The target is an archaeal type II toxin-antitoxin system toxin of the RelE/ParE family.

Target sequence: MVIVEFDSIFEKKITRIKDSSLKDKLKKQIKKIVDNPKIGKPMKHERKNTREIYIRPFRLSYAFIELEDVLVFLDFYHKDKQ

Starting nanobody, numbered sequentially along the chain: QVQLVQSGGGLVQAGGSLRLSCAASVRLFDFYVMGWYRQAPGKQRELVADITDDGSTNYADSGKGRFTISRDNAKNTVYLQMNRLKPEDTAVYYCHARNQYSPSQQAWGQGTQVTVSS

Co-folded model of the target and the binder:
């Protein structure tokens, strides 16, 4: 059973989403990640256990700390603003 | 921490109506399943209605057709409209919130007495 946390940066970003279609897509991806935390693309070196998944044109960034079974949603950003 | 503040209960004659309100202090209110439960003296707390984060509703048989749950995500508030009230609806009504994506994040309201006189 995975413990799910939401970072304050993530919360602020998604509160600004006005497009209901985009928000629905985001919620579906959150559910998929909670069901299978390893589906996102792993990120190298800089942020251990960090993964990303596309919700075009945005990226959903999260961490999965496997030893503790903890999933943290970190950020939601436009791919061109990395 | 989720905090829920309820209002709108009271005494009403049979056949009357009441509207319960519950305001939540959360940032991601549209991630929460909101619900109303009730507990009569000597009975177990039972579901009355809930409403999912996308607005889908579920009603217990006891209030089906008479009760309507709704939510206003702009005001972080959930409502229960109760029509054609019966003495058997007399109970303490509790608001409940649960984060659908992190279920350990949940809370109960303080409870509101509803008394339906014959």
């Amino acid at each position: 059973m995975v413990i799910v946390e939401f970072d304050s940066i993530f919360e602020k970003k998604i509160t600004r989403i006005k497009d209901s279609s985009l928000k629905d897509k985001l919620k579906k991806q959150i559910k998929k990640i909670v069901d299978n935390p390893k589906i996102g693309k792993p990120m190298k070196h800089e942020r251990k256990n960090t993964r990303e998944i596309y919700i075009r044109p945005f990226r959903l960034s999260y961490a999965f700390i496997e030893l503790e079974d903890v999933l943290v949603f970190l950020d939601f950003y436009h791919k061109d603003k990395q | 921490q989720v905090q829920l503040v309820q209002s709108g209960g009271g005494l009403v004659q049979a056949g009357g109506s009441l509207r319960l309100s519950c305001a939540a202090s959360v940032r991601l209110f549209d991630f929460y399943v909101m619900g109303w439960y009730r507990q009569a003296p000597g009975k177990q707390r039972e579901l009355v209605a809930d409403i999912t984060d996308d607005g889908s509703t579920n009603y217990a048989d006891s209030g089906k057709g008479r009760f309507t749950i709704s939510r206003d995500n702009a005001k972080n508030t959930v409502y229960l409209q109760m029509n054609r009230l019966k003495p058997e609806d007399t109970a303490v009504y509790y608001c409940h919130a649960r984060n659908q994506y992190s279920p350990s994040q949940q809370a109960w309201g303080q409870g509101t007495q509803v008394t339906v006189s014959s």

All structures and binding effects below are computational predictions, not experimental measurements.

For the Q100M design, predicted affinity falls relative to the starting nanobody. The binder's Gln100, in CDR3, has no stable contact with the target, and the methionine variant cannot be placed reliably. Contacts do not explain the loss.

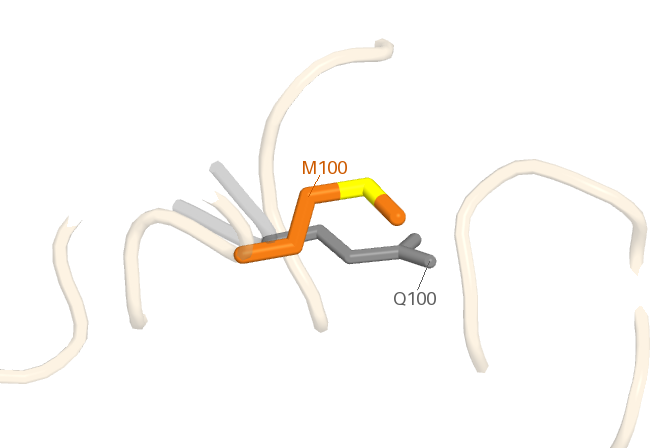
Q100M, with no target residue near enough to draw; close-ups show old side chains in gray, new ones in orange and target residues in blue. Dashes in these pictures mark polar contacts in a single prediction; the text counts only contacts that most of the models share.

The model says D30E weakens the interface. Asp30, in CDR1, forms salt bridges with the target's Lys23 and Lys27 and a backbone hydrogen bond to Lys27. Glutamate keeps the charge but is one carbon longer, and the binding mode becomes uncertain. This suggests that the lysines need the carboxylate at a particular distance.

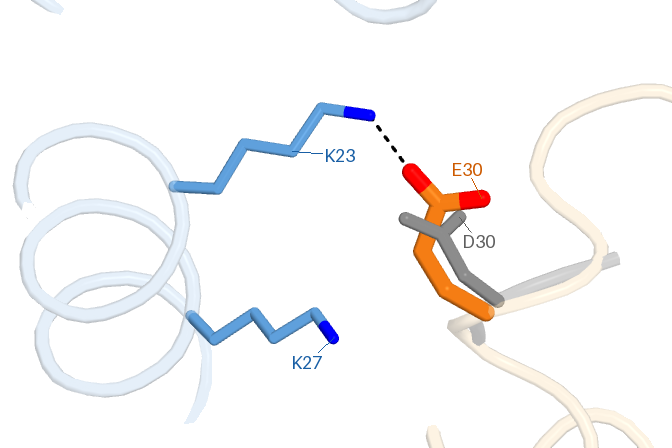
D30E beside target Lys23 and Lys27.

Together, R27K, Y101H and S102Q are expected to weaken the complex. The binder's Arg27 lies against target Glu11, its Tyr101 against Lys27 and Ile30, and its Ser102 hydrogen-bonds to the backbone of Val4. No dependable complex emerges, and the loss cannot be assigned to any one swap.

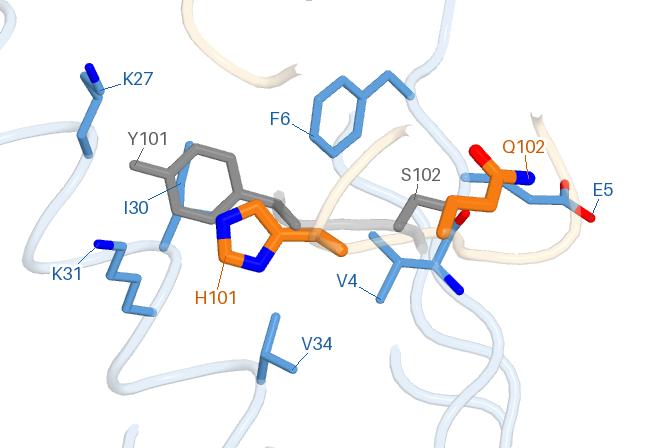
Y101H and S102Q with target residues including Val4, Lys27 and Ile30.

S102Q alone is a probable improvement. Glutamine in this CDR3 position keeps serine's hydrogen bond and packing at target Val4, on a strand, and also reaches Phe6. The longer side chain seems to add buried surface without giving up the polar contact. The binder's Leu28 also picks up target Thr15. This design becomes the running best.

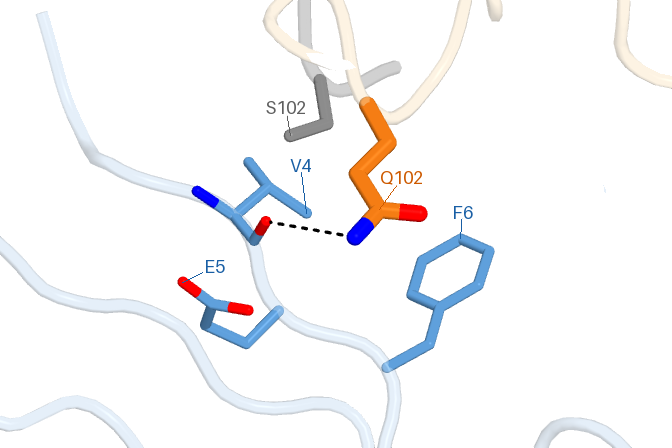
S102Q beside target Val4, Glu5 and Phe6.

With L28I and Y101F, predicted affinity falls sharply. Leu28, in CDR1, rests on target Phe6, Glu11, Ile14 and Thr15, while Tyr101, in CDR3, covers Lys27, Ile30 and Lys31. One swap moves a branch point and the other removes a hydroxyl. Modest as these changes are, the variant has no reliable placement to explain their cost.

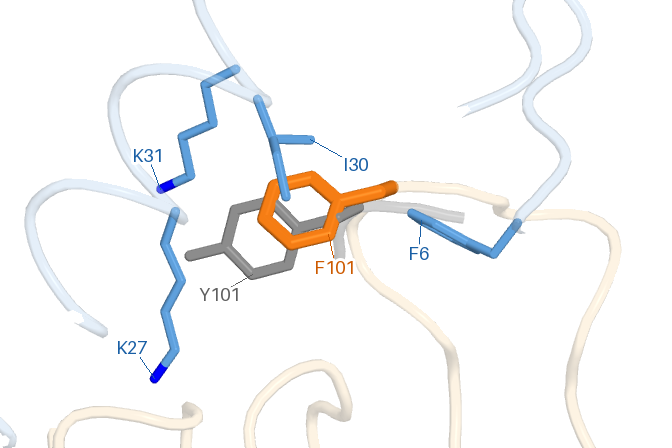
Y101F among target Phe6, Lys27, Ile30 and Lys31.

In the model, R27N with D30E greatly weakens the interface, leaving its geometry unresolved. The binder's Arg27 only grazes target Glu11 and Thr15, whereas Asp30 holds the lysines. Since D30E was unfavorable alone, it plausibly contributes here too.

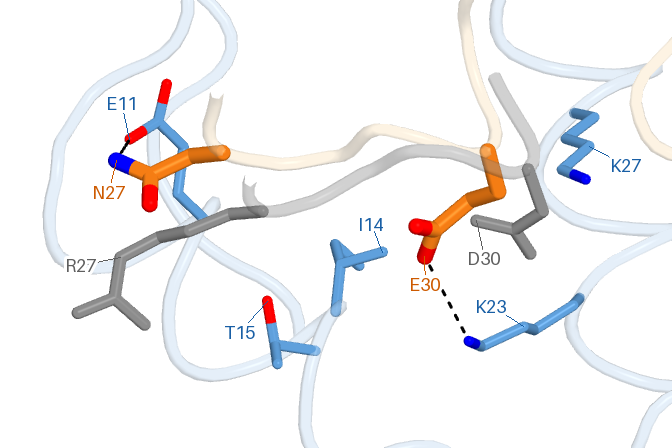
D30E and R27N with target Glu11, Thr15, Lys23 and Lys27.

N99L is expected to weaken the complex severely. Asn99, in CDR3, makes no lasting target contact, and the leucine variant settles into no clear binding mode. No identifiable contact accounts for the result.

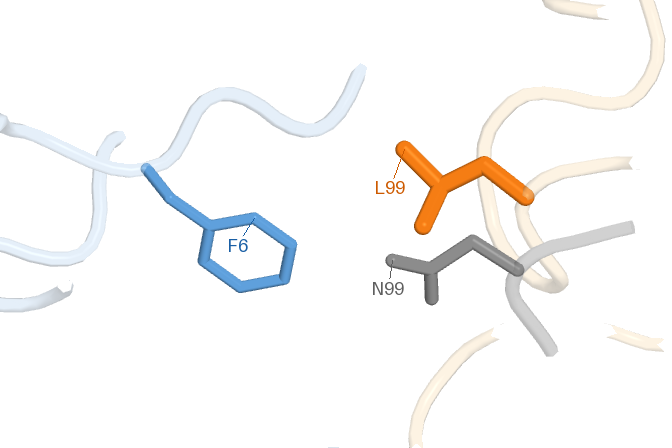
N99L near target Phe6.

Combining L28I, D30N and F31K in CDR1 probably impairs binding greatly. The binder's Phe31 sits among target Phe6, Ile14, Lys27 and Ile30, a largely hydrophobic site. Lysine would bring a positive charge there just as Asn30 removes the neighboring negative one. Either could be costly, but the modelled complex is too uncertain to say.

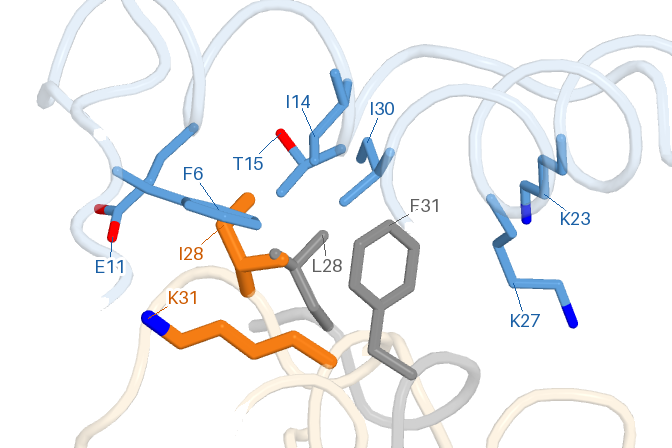
F31K and L28I with target residues including Phe6, Ile14, Lys27 and Ile30.

For the D53L design, predicted affinity drops steeply. Asp53, in CDR2, forms a salt bridge with target Lys27, which Asp30 also engages. Leucine cannot pair with a charge, and no convincing complex is found. Since the swap stands alone, it suggests that this acidic partner matters.

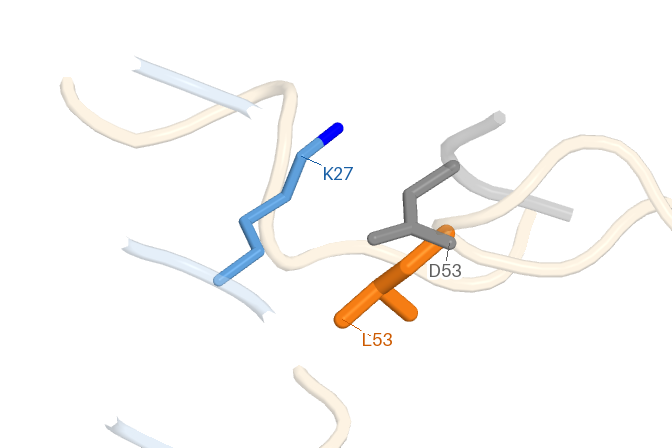
D53L beside target Lys27.

The model says L28E, D30R and D53E together weaken the interface greatly, and it cannot place the binder with assurance. These swaps put a charge where Leu28 meets target Phe6 and Ile14, turn a positive side chain toward Lys23 and Lys27, and lengthen the CDR2 acid. Each is a plausible liability.

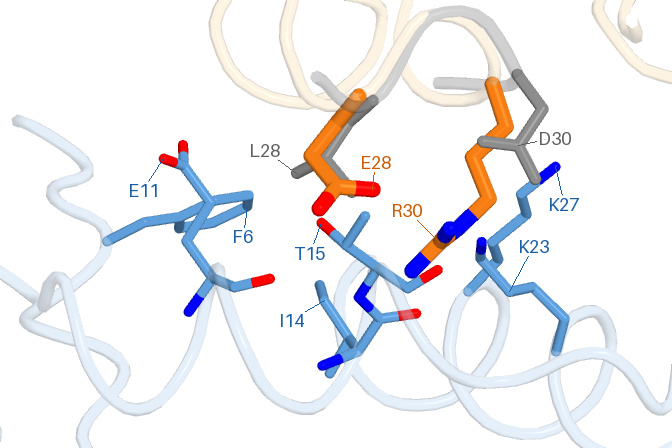
D30R and L28E, overlaid on the earlier complex, with target Phe6, Ile14, Lys23 and Lys27.

L28I, N99L and Y101F together are expected to strengthen the complex greatly. Leu99 now packs against target Val4 and Phe6. Phe101 keeps the tyrosine's contacts and adds Phe6, while Ile28 gives up Phe6 and Thr15 but holds Glu11 and Ile14. The binder's Phe31 gains target Phe10. Its Gln102 leaves Phe6, touches Met1 and moves its hydrogen bond from the backbone of Val4 to that of Val2.

These same swaps fared very poorly when split between two designs, so their value depends on one another. A reasonable inference is that they repack around target Phe6 as a unit, with CDR3 taking over surface that CDR1 vacates. All three are carried forward in the running best.

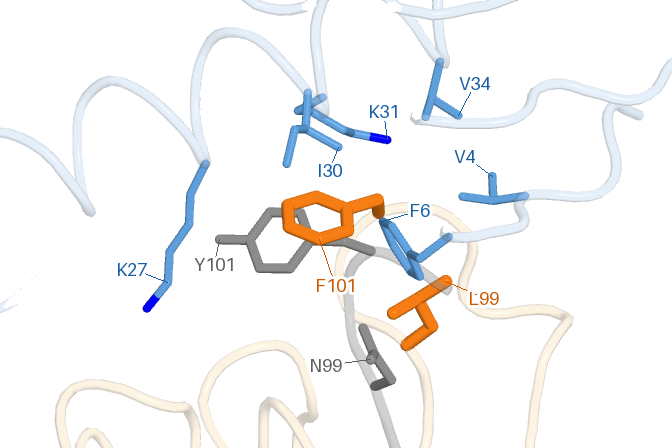
Y101F and N99L with target residues including Val4, Phe6, Lys27 and Ile30.

R27S, D30L and L99P probably bring a large loss of binding. In the running best, the binder's Arg27 forms a salt bridge with target Glu11, and Asp30 still pairs with the lysines. Serine and leucine can do neither job, and proline may distort CDR3 where Leu99 packs. With no trustworthy structure, these effects cannot be separated.

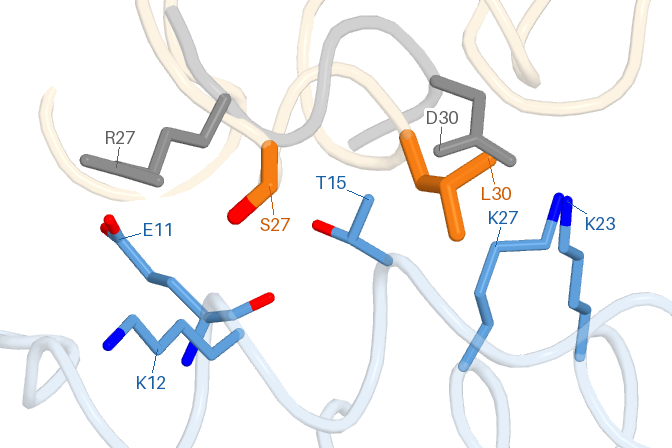
D30L and R27S with target Glu11, Lys23 and Lys27.

With D30R and L99F, predicted affinity falls far below the running best. Arg30 would face like charges on target Lys23 and Lys27, and a rigid ring at position 99 may not fit leucine's place against Val4 and Phe6. Both explanations are tentative because the binder's position is unresolved.

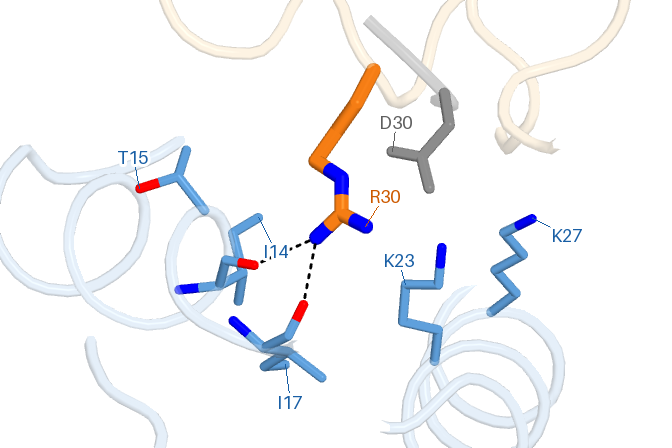
D30R near target residues including Lys23 and Lys27.

The model says T52E leaves the interface about as strong as before. Neither threonine nor glutamate at this CDR2 position touches the target consistently, so the added charge has no steady partner. The binder's Gln105 gains contact with target Ile3 without evident benefit, and the swap is not kept.

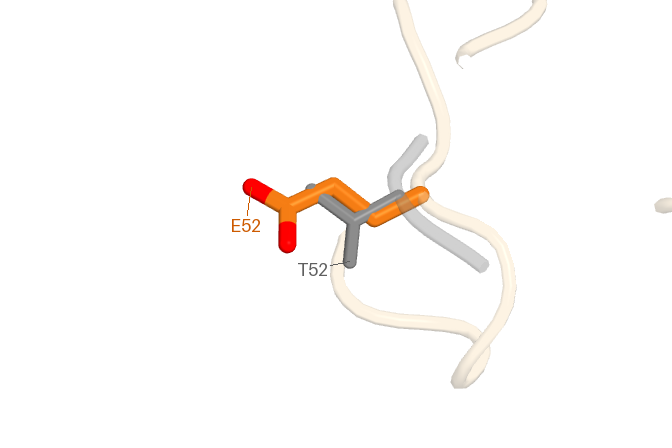
T52E, with no target residue near enough to draw.

I28L with F31M is expected to weaken the complex substantially. Leu28 regains target Phe6, and Gln105 reaches Ile3, but Met31 retains only Phe6 and Ile14, losing the ring's contacts with Phe10, Lys27 and Ile30. A slender chain apparently fills this site less well than a broad ring, although reverting position 28 may also disturb the packing.

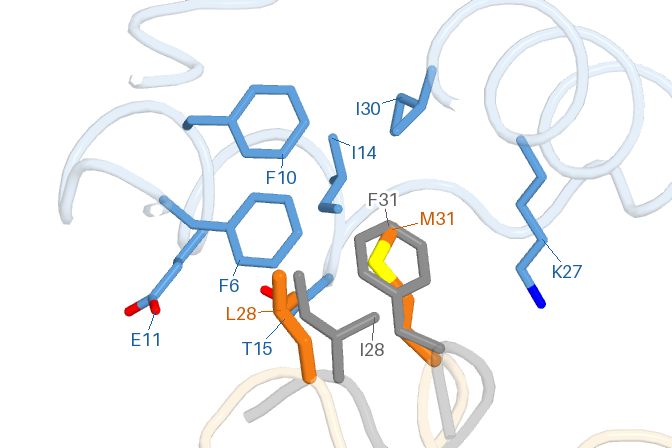
F31M and I28L with target residues including Phe6, Phe10, Ile14 and Ile30.

L99N and Q102S, both returns to starting residues, probably impair binding greatly. Asn99 loses target Val4 and only brushes Phe6. Ser102 hydrogen-bonds to the backbone of Val4 but gives up Met1 and Val2, and the binder's Gln105 stops packing against Val4. The loss is consistent with CDR3 covering less of the target's N-terminal segment.

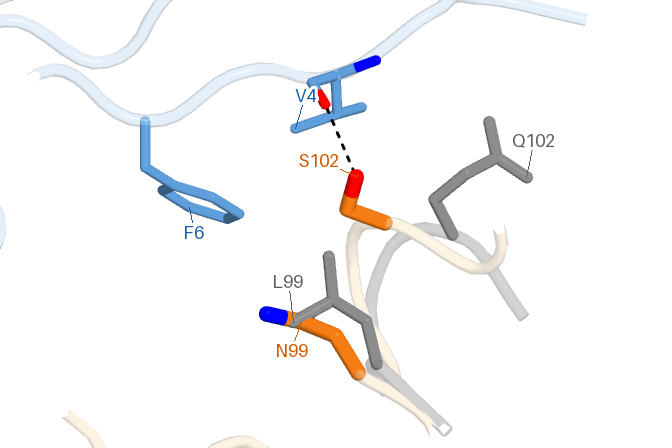
Q102S and L99N beside target Val4 and Phe6, with the old binder overlaid on the new complex.

For the design with D30N, S104Y and Q105E, predicted affinity falls sharply. Asn30 keeps aspartate's shape but lacks the charge for the target lysines. In CDR3, Ser104 touches target Met1, and Gln105 hydrogen-bonds to the backbone of Val4; tyrosine adds bulk, and glutamate loses the amide's hydrogen-bond donor. No reliable structure shows which matters most.

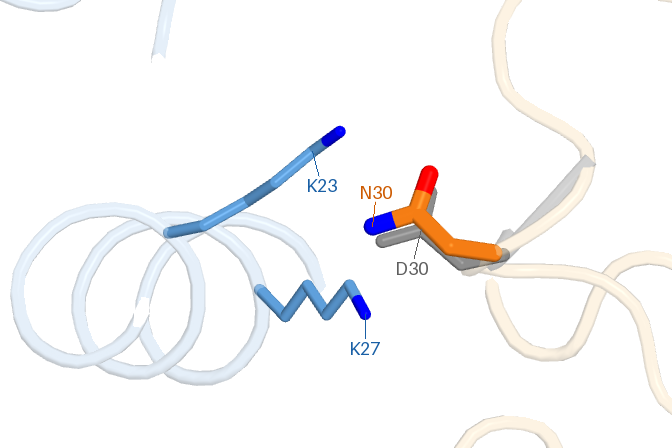
D30N, overlaid on the earlier complex, beside target Lys23 and Lys27.

According to the model, L99M greatly weakens the interface and leaves the binding mode in doubt. Methionine is hydrophobic and close to leucine in size, but unbranched and more flexible. In this background, the surface of target Val4 and Phe6 seems to require leucine's shape as well as its hydrophobicity.

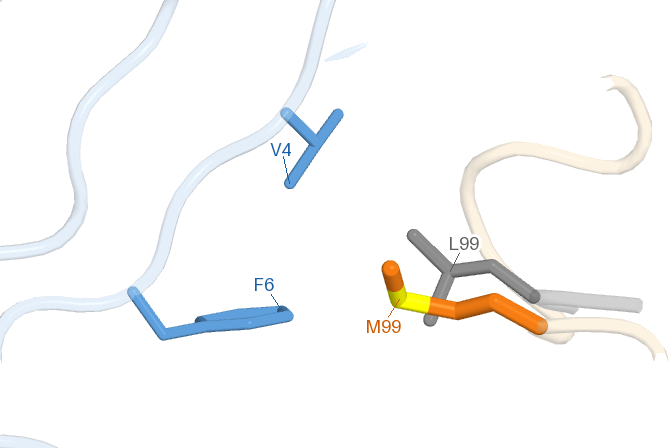
L99M beside target Val4 and Phe6.

S56K with Q100M is expected to strengthen the complex. Position 56, in CDR2, has no persistent target contact before or after. Met100 packs against target Lys27, which Gln100 only skimmed, perhaps using the lysine's hydrocarbon stem, and the binder's Gln105 gains Ile3. Q100M was unfavorable in the starting nanobody, so either the remodelled interface suits it better or Lys56 helps indirectly. Both swaps are kept.

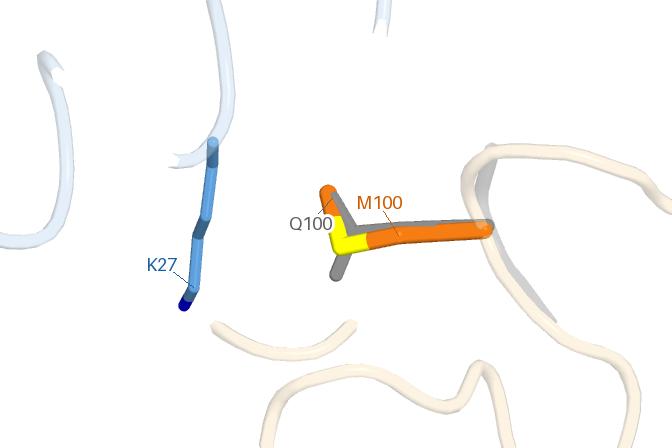
Q100M beside target Lys27.

This design is the best overall. It carries L28I, S56K, N99L, Q100M, Y101F and S102Q, and is predicted to bind far better than the starting nanobody, with a confidently modelled interface.

Final sequence: QVQLVQSGGGLVQAGGSLRLSCAASVRIFDFYVMGWYRQAPGKQRELVADITDDGKTNYADSGKGRFTISRDNAKNTVYLQMNRLKPEDTAVYYCHARLMFQPSQQAWGQGTQVTVSS

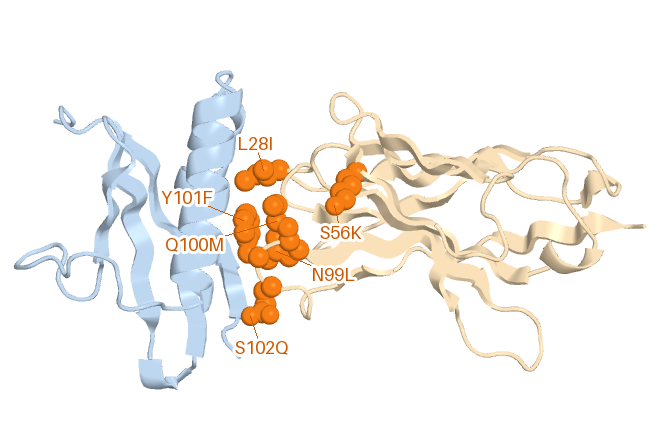
The final complex, with the target in pale blue, the binder in pale orange and side chains that differ from the start as orange spheres.

Against this target, the predictions favor closely fitted hydrophobic side chains over Val4, Phe6, Phe10, Ile14 and Ile30. The binder supplies an aromatic ring at position 31 and the interdependent set of Ile28, Leu99 and Phe101, best introduced together. Target Lys23 and Lys27 call for short acidic side chains, with Asp30 engaging both and Asp53 engaging Lys27, while Met100 can lie along Lys27. At the target's N-terminus, the favored design uses Gln102 and Gln105 to combine packing with hydrogen bonds to the backbone of Val2 and Val4.

The predictions argue against lengthening, neutralizing or reversing the acids, replacing Phe31 with a charged or slender residue, and exchanging Leu99 once its neighbors are in place, though several of these changes were tried only in combination. Even a conservative swap can be costly here, and one that is unfavorable alone may belong in a favorable combination.